# Side-chain recognition between a minibinder and a DUF4948 protein

The target was a DUF4948 domain-containing protein from Porphyromonadaceae.

Target sequence: MRQPLVLLFLLFFTSCWGATSKDQPSDQETIEHFKQHKELFDRIKDLALVTSEYKSDRMIQELLKEADCKSIAVYDGMVFITYFSGGTVLSSTDLEYVYMHPFQEVYGDTIPQSHTLREEYYKDRNSDAKMKSLGDGWYIRLLIE

Starting binder sequence: MSKELEEFLIKIYRKERKKILKSVIKEFPGISEEDLFYIRKDLQYGFLMFLQNLDREMKKAAQ

Predicted complex (target, then binder):
């Protein structure tokens, strides 16, 4: 009787918490995923910038799913695509792809390619986000809240 | 905007964001993880836009 209750508690615990515990992708994994799906990301960006109801647009949602991405937001001509979101709602780690025009600056520090987003974030907790350039107006953006 | 002001606003936002999310969870205990995710994302982007708009306005006023 006591052993079945302990096993049930452990199964419940692992079922509620462990099934979604994915590790944050490395910078290289995040870059390679973008390169492999570059055309999808460009198409999503182009559609989202001209579609007022982009969040519910069926084509955009299909492309997001094909790119293995979780969500999209458009603000001030910038496109934010969430690739990874982990942790809890109160303490989260997000990796996103951001498109912006050359004259725009999104809030966050751009770090050298040879540096690691996570390491640079923890060295300087004063900025909201850390970023890496992907070229053609695209960036990776790490946000830890 | 000054770096000091920026850092102060980010610090306050992080604290207030947690309070808002905790309040939502308390008031709506059956709320889905998906709804909480979108609330958190909207707060993140709203704050980003607030900072960018504030910076733009403060630079304009300094001219």
């Amino acid at each position: 009787m006591r052993q079945p209750l302990v096993l049930l508690f452990l199964l419940f615990f692992t079922s509620c918490w462990g099934a979604t515990s994915k590790d944050q992708p490395s910078d290289q994994e995040t870059i390679e995923h973008f390169k492999q799906h570059k055309e999808l990301f460009d198409r999503i960006k182009d559609l989202a910038l001209v579609t007022s109801e982009y969040k519910s647009d069926r084509m955009i949602q299909e492309l997001l799913k094909e790119a293995d991405c979780k969500s999209i937001a458009v603000y001030d001509g910038m496109v934010f695509i969430t690739y990874f979101s982990g942790g809890t709602v109160l303490s989260s780690t997000d990796l996103e792809y951001v498109y912006m025009h050359p004259f725009q600056e999104v809030y966050g520090d751009t770090i050298p390619q040879s540096h690691t987003l996570r390491e640079e974030y923890y060295k300087d907790r004063n900025s909201d986000a850390k970023m890496k350039s992907l070229g053609d107006g695209w960036y990776i953006r790490l946000l830890i809240e | 905007m000054s770096k000091e002001l920026e850092e102060f606003l980010i610090k306050i936002y992080r604290k207030e964001r947690k309070k808002i999310l905790k309040s939502v969870i308390k008031e709506f205990p059956g709320i889905s993880e998906e709804d909480l995710f979108y609330i958190r994302k909207d707060l993140q982007y709203g704050f980003l836009m607030f900072l960018q708009n504030l910076d733009r306005e403060m630079k304009k006023a300094a001219q």

All structures and binding effects described here came from computational prediction, not from laboratory measurement.

## The target's strands and the loop around Leu90

Applied to the starting binder, the first template, p.Met1Ile, p.Tyr13Arg, p.Arg17Asn and p.Gln44Lys were predicted to be highly detrimental to binding. Binder Tyr13, Arg17 and Gln44 had all made polar contacts with target Glu145, and none of their replacements did. Lys44 formed a salt bridge with target Asp94 in place of a hydrogen bond, while position 1 remained peripheral. Losing all three links to one carboxylate may have been costly, and the template stayed unchanged.

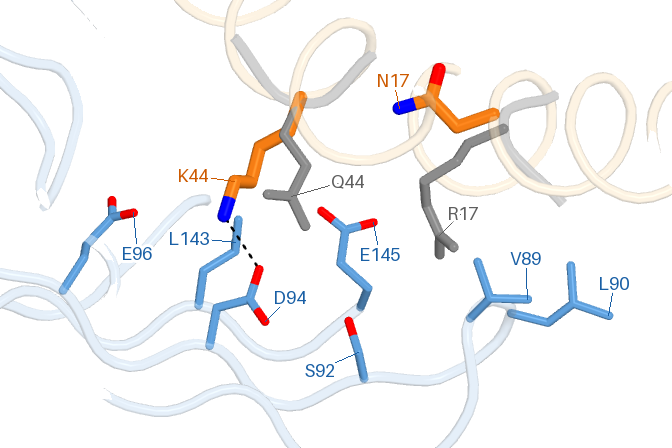
Binder p.Gln44Lys and p.Arg17Asn are shown near target Leu90, Asp94 and Glu145, with old side chains gray, new ones orange and target residues blue. Here and below, any dashes link polar atoms that lie close in one sampled model; the text follows the consensus of the predictions, so the two can differ.

Within the binding region, p.Leu21His and p.Lys41Leu strongly disfavored predicted binding and were dropped. The variant could not be placed reliably on the target. In the template, Leu21 had rested against target Val89 and Leu90, and Lys41 had bridged target Asp94 and Glu96 while hydrogen-bonding to Thr82. Each mutation plausibly mismatched its surroundings, offering a polar ring to a hydrophobic loop or a hydrocarbon to two carboxylates.

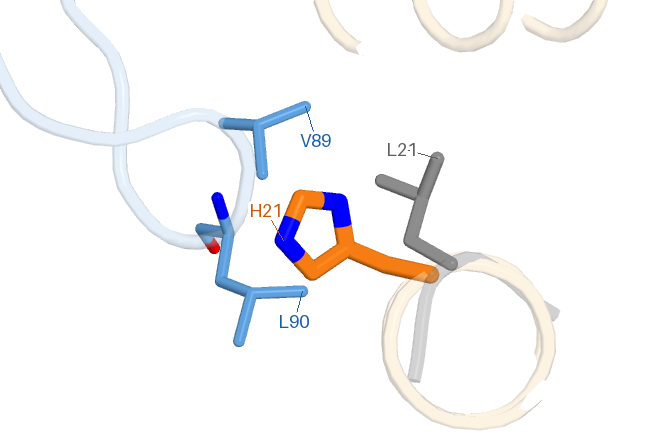
Binder p.Leu21His is shown beside target Val89 and Leu90, with the variant superimposed on the template's pose.

Compared with the template, p.Met49Leu and p.Leu51Gly were predicted to reduce affinity. Binder Leu49 lay against target Tyr75 as methionine had, but Gly51 lost the contact Leu51 had made with target Tyr107. Glycine has no side chain and tends to destabilize helices, making it the likelier cause. Neither mutation was kept.

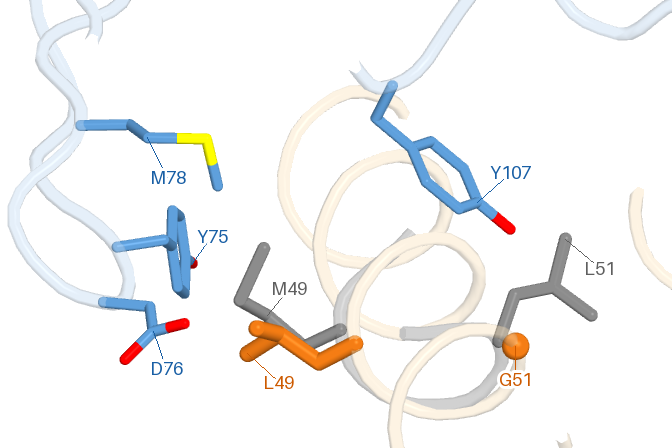
Binder p.Met49Leu and p.Leu51Gly are shown near target Tyr75 and Tyr107.

The next step examined p.Arg17Lys, p.Lys41Thr, p.Tyr45Met and p.Gln52Tyr. Predicted binding was greatly diminished, and the set was discarded. With no dependable pose, only the old contacts offered clues. Threonine could not supply the charge that binder Lys41 had presented to target Asp94 and Glu96, and methionine lacked the hydroxyl through which binder Tyr45 had bonded to that same Glu96.

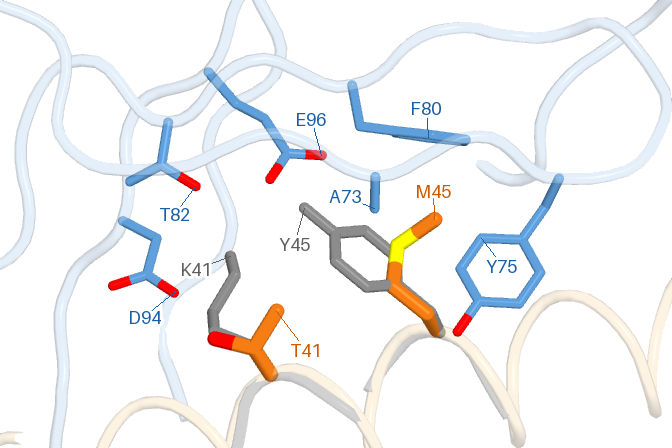
Binder p.Tyr45Met and p.Lys41Thr are overlaid on the template's pose near target Phe80, Thr82, Asp94 and Glu96.

## The surface around target Tyr75 and Tyr107

The variant with p.Glu6Arg and p.Gln52Leu was predicted to bind better and became the template. Binder Glu6 had hydrogen-bonded to target Tyr107; Arg6 instead paired with target Asp109, touched Val106 and bonded to the Glu105 backbone. Binder Leu52 gave up glutamine's hydrogen bond to that backbone but nestled against target Asp76, Gln104, Val106 and Tyr107. A positive charge near an acid and broader packing could both have helped, although their shares were not separated.

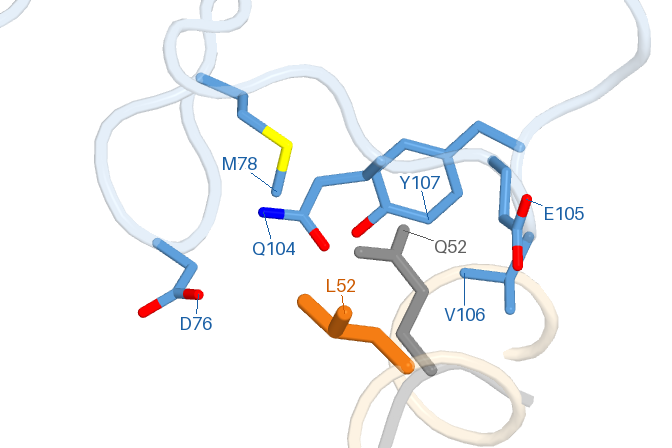
Binder p.Gln52Leu is shown among target Asp76, Gln104, Glu105, Val106 and Tyr107.

Bearing p.Ile25Met, p.Lys41Asn, p.Leu48Phe and p.Leu52Tyr, the binder was expected to bind far less strongly, so the template stood. The pose shifted, and binder Asn41 made none of lysine's contacts. Phe48 lost target Phe80, Tyr52 retained only target Val106, and Arg6 left target Asp109 for Asp128. New packing of Met25 on target Leu90 did not make up for this. The missing charge, the bulkier rings or both may have displaced the binder.

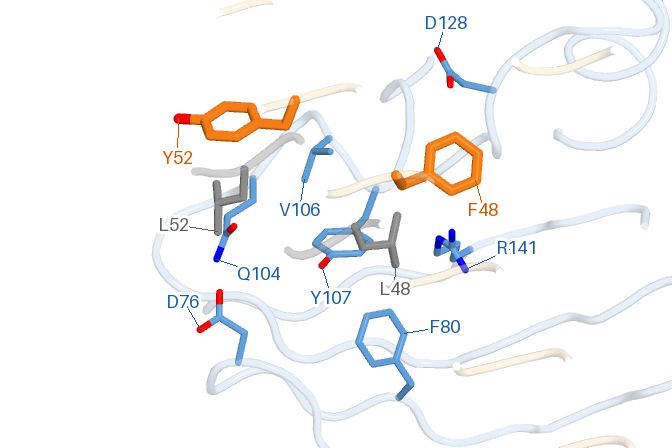
Binder p.Leu48Phe and p.Leu52Tyr are shown near target Phe80, Val106 and Tyr107.

Introduced into the template, p.Lys3Asn, p.Ile25Val, p.Tyr45Arg and p.Asp55Ser were predicted to be detrimental and were not retained. Binder Arg45 kept target Ala73 and bonded to the Val74 backbone, but lost tyrosine's contacts with target Tyr75, Phe80 and Glu96. Binder Ser55 no longer reached target Val106, and positions 3 and 25 lost their faint contacts. No single loss could be assigned the blame.

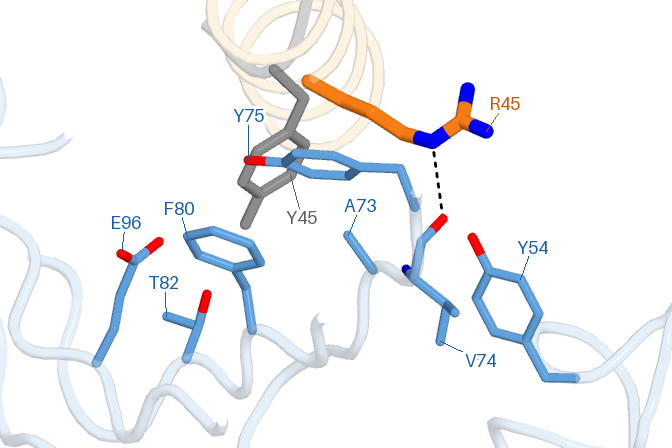
Binder p.Tyr45Arg is shown with target Ala73, Val74, Tyr75, Phe80 and Glu96.

The pairing of p.Leu36Ile with p.Tyr45Arg had a roughly neutral influence on computed binding, leaving the template in place. Binder Ile36 touched target Val89 as leucine had, and Arg45 again traded aromatic packing for a bond to the target's Val74 backbone. Arginine thus appeared tolerable here, which suggested that the previous decline owed more to the accompanying mutations.

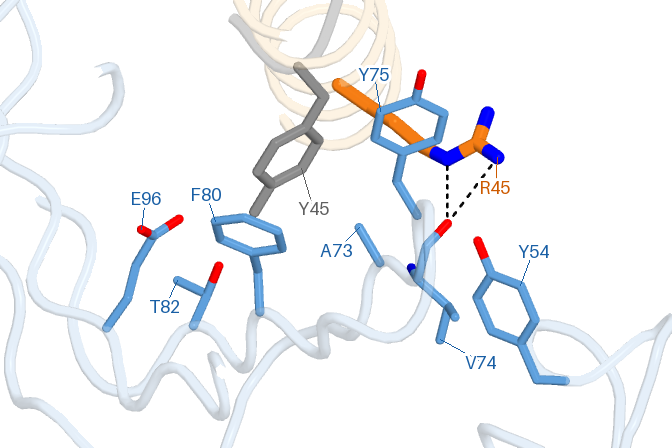
Binder p.Tyr45Arg, from the variant also carrying p.Leu36Ile, is shown near target Ala73, Val74 and Phe80.

## The flanks near target Tyr121, Ser71 and Asp109

Relative to the template, p.Arg14Tyr and p.Arg56His were predicted to lower affinity, and both were set aside. Binder Arg14 had hydrogen-bonded to target Tyr121 and the backbone of Arg125 and Ser127, whereas Tyr14 merely leaned on target Glu145. Binder His56 lost the salt bridge to target Asp76, and Gln44 lost its bond to target Asp94. Rigid, largely uncharged rings seemed poor substitutes for long, flexible donors.

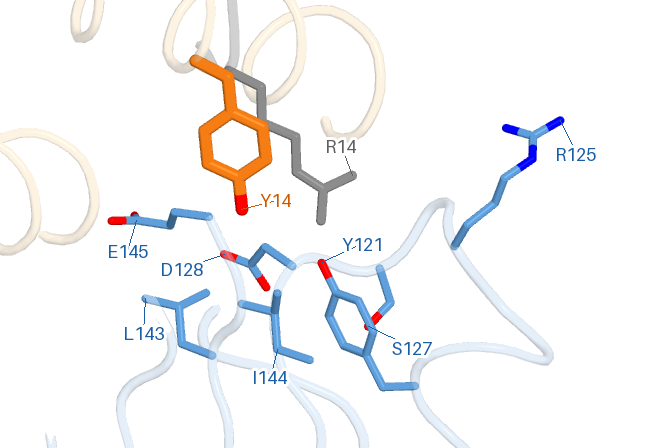
Binder p.Arg14Tyr is shown near target Tyr121, Arg125, Ser127 and Glu145.

Next came p.Phe37His and p.Phe47Tyr. Modelled binding was diminished, and the template was retained. Binder His37 stayed against target Lys70 and added a hydrogen bond to Ser71, while position 47 only grazed target Asp128 before and after. These contacts did not explain the decline.

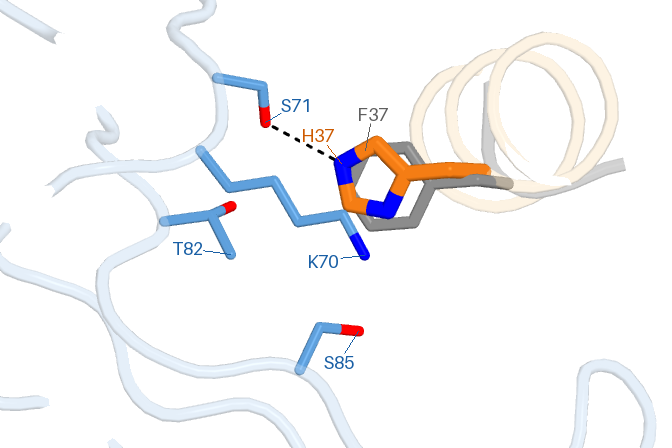
Binder p.Phe37His is shown beside target Lys70 and Ser71.

The variant with p.Arg14Lys and p.Met49Arg probably bound better, according to the prediction, and became the template. Binder Lys14 kept the bonds to target Tyr121 and the Ser127 backbone, exchanged the Arg125 backbone for that of Ile144, and lay against Glu145. Arg49 preserved packing on target Tyr75, which also gained contacts from binder Leu52 and Asn53 while losing Tyr45. Lysine's compact charged tip may have suited the backbone carbonyls, but either mutation could have driven the gain.

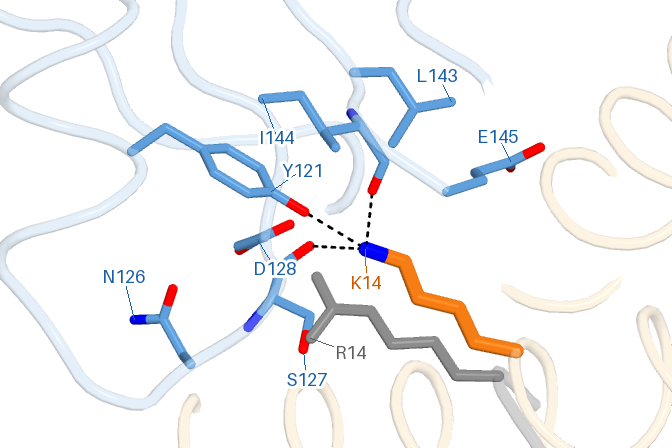
Binder p.Arg14Lys is shown among target Tyr121, Ser127, Ile144 and Glu145.

Carrying p.Phe37Tyr and p.Asp42Asn, the binder was predicted to bind with about the same strength, and the template did not change. Binder Tyr37 gained a hydrogen bond to target Ser71 and packing on Lys70, while Asn42 forfeited the salt bridge to target Lys55. The effects may have cancelled, or both may have been small.

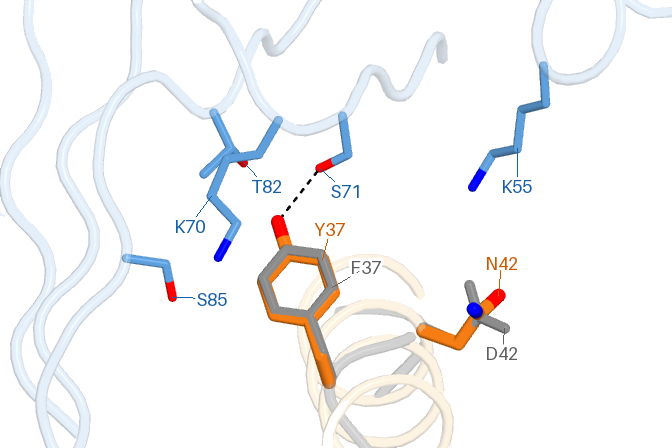
Binder p.Phe37Tyr and p.Asp42Asn are shown near target Lys55, Lys70 and Ser71.

Applied together, p.Lys3His and p.Ile25Trp were predicted to harm binding and were not adopted. In this template, binder Lys3 formed a salt bridge with target Asp109, which the shorter, mostly neutral histidine lost. Trp25 made no lasting contact where isoleucine had brushed target Val89 and Leu90. The variant apparently surrendered a charge pair and gained nothing from the added bulk.

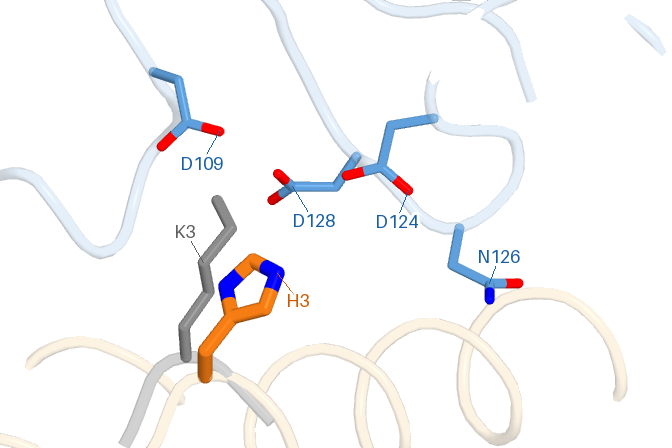
Binder p.Lys3His is shown near target Asp109, Asp124 and Asp128.

## Charge and packing along the two binder helices

Within the second helix, p.Arg40Val, p.Tyr45His, p.Leu52Phe and p.Asn53Gln heavily disfavored predicted binding and were discarded. Binder Arg40 had bridged target Asp94 and Glu145 and hydrogen-bonded to Ser85 and Ser92; valine only skimmed target Val89. His45 lost target Phe80 and Glu96, and both Phe52 and Gln53 lost target Tyr75. Dismantling the arginine's polar network was plausibly the largest cost, though it was not tested alone.

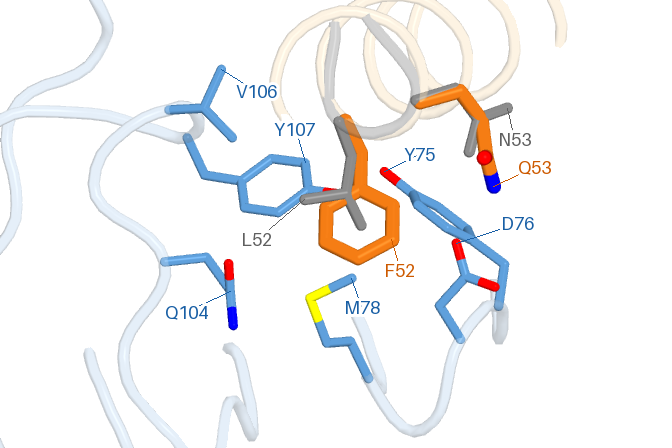
Binder p.Leu52Phe and p.Asn53Gln are shown near target Tyr75, Asp76, Gln104 and Tyr107.

Compared with the template, p.Phe8Ala, p.Arg17Ala, p.Phe37Tyr and p.Asn53Asp were predicted to enhance affinity, and all were carried forward. Binder Tyr37 again bonded to target Ser71, this time with the Asp42 salt bridge intact. Asp53 kept the hydrogen bond to target Tyr75, perhaps as a stronger acceptor, and position 8 made no stable contact in either form. Both Ala17 and the unchanged Tyr13 lost their links to target Glu145, so these seemed dispensable while binder Arg40 and Gln44 still engaged it. The contacts only partly accounted for the gain.

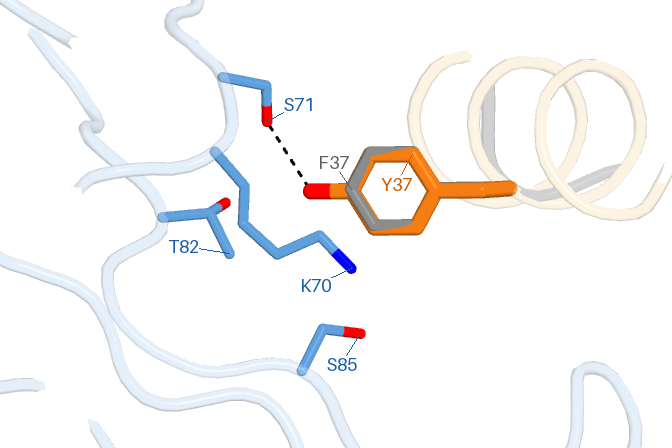
Binder p.Phe37Tyr is shown with target Lys70, Ser71 and Ser85.

This step examined p.Ile10Ala, p.Lys22Pro, p.Arg49Gln and p.Asp55Arg. Computed binding fell sharply, and none was kept. Binder Ala10 and Pro22 still touched target Asp128 and Leu90, respectively, and Arg55 even gained a salt bridge to target Glu105. However, Gln49 scarcely reached target Tyr75. Proline, which lacks the backbone NH a helix needs, may also have strained the first helix.

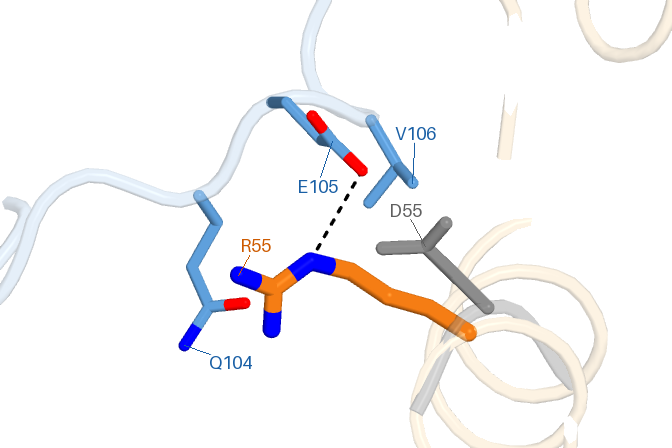
Binder p.Asp55Arg is shown beside target Gln104, Glu105 and Val106.

The variant with p.Lys3Ala, p.Lys11Pro, p.Arg40Ile and p.Asp53Gln was expected to bind much worse, and the template stood. No trustworthy pose emerged. The mutations removed the binder charges that had paired with target Asp109, Asp94 and Glu145, altered a partner of target Tyr75 and put proline in the first helix. Isoleucine, like valine earlier, could not provide the polar bonds of binder Arg40.

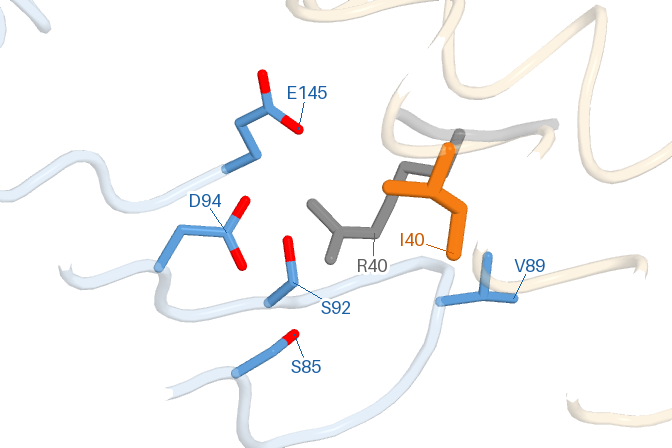
Binder p.Arg40Ile is superimposed on the template's pose near target Ser85, Ser92, Asp94 and Glu145.

Bearing p.Glu7Leu and p.Tyr37Lys, the binder was predicted to bind less strongly, and the pair was dropped. Binder Leu7 replaced a negative charge near target Asp124 and Asp128 with packing on Asn126 and Asp128, a seemingly helpful exchange. Lys37, however, lost target Lys70 and Ser71, and binder Asp42 lost target Lys55. Trading an aromatic ring for a positive charge near a target lysine may have outweighed any relief.

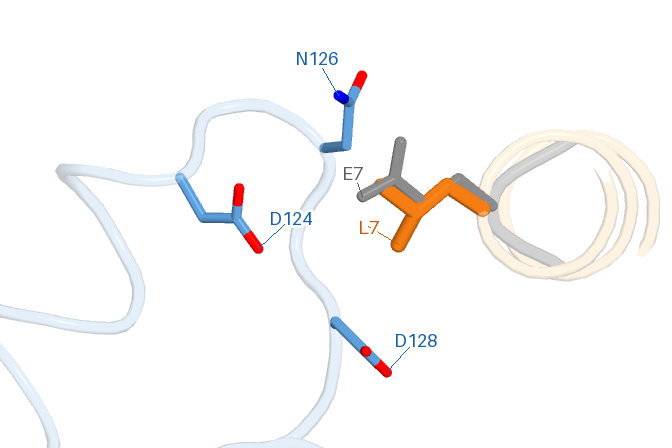
Binder p.Glu7Leu is shown near target Asp124, Asn126 and Asp128.

## What the target asked of a binder

The best design overall was the template carrying p.Glu6Arg, p.Phe8Ala, p.Arg14Lys, p.Arg17Ala, p.Phe37Tyr, p.Met49Arg, p.Gln52Leu and p.Asn53Asp. It was predicted to bind far better than the starting binder, with a confidently modelled interface.

Final binder sequence: MSKELREALIKIYKKEAKKILKSVIKEFPGISEEDLYYIRKDLQYGFLRFLLDLDREMKKAAQ

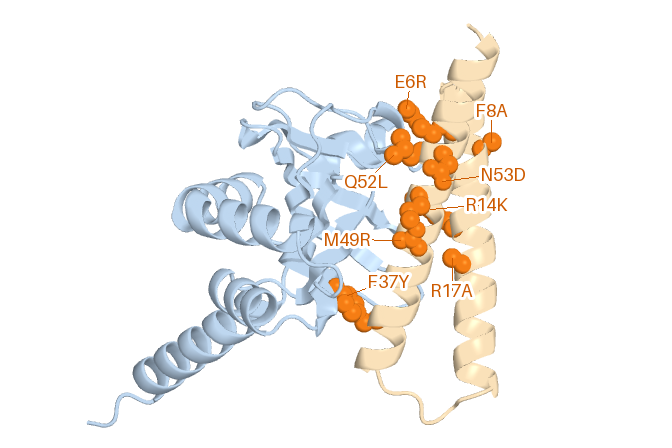
The whole final complex is shown with the target pale blue, the binder pale orange and side chains that differ from the start as orange spheres.

Because mutations always came in groups, the preferences at each position remained inferences. The predictions chiefly favored long, positive side chains facing the target's acids. Binder Arg40 and Lys41, supported by Gln44, served target Asp94, Glu96 and Glu145, and every variant replacing one of the three fared far worse. On the flanks, the favored design set Lys3 and Arg6 against target Asp109, Arg56 against target Asp76, and Lys14 against target Tyr121 and nearby backbone.

For packing, the predictions favored binder leucines at 48, 51 and 52 against the target surface formed by Tyr75, Phe80, Val106 and Tyr107, and Leu21 against target Val89 and Leu90. They also favored Arg49 and Asp53 beside target Tyr75, and Tyr37 beside target Lys70 and Ser71. Binder position 45 accepted tyrosine or arginine, and positions 8 and 17 accepted alanine.

The patterns to avoid, as far as the predictions showed, were uncharged residues at binder positions 40 and 41, aromatic rings at 48 and 52, histidine or lysine at 37, and proline or glycine within the helices.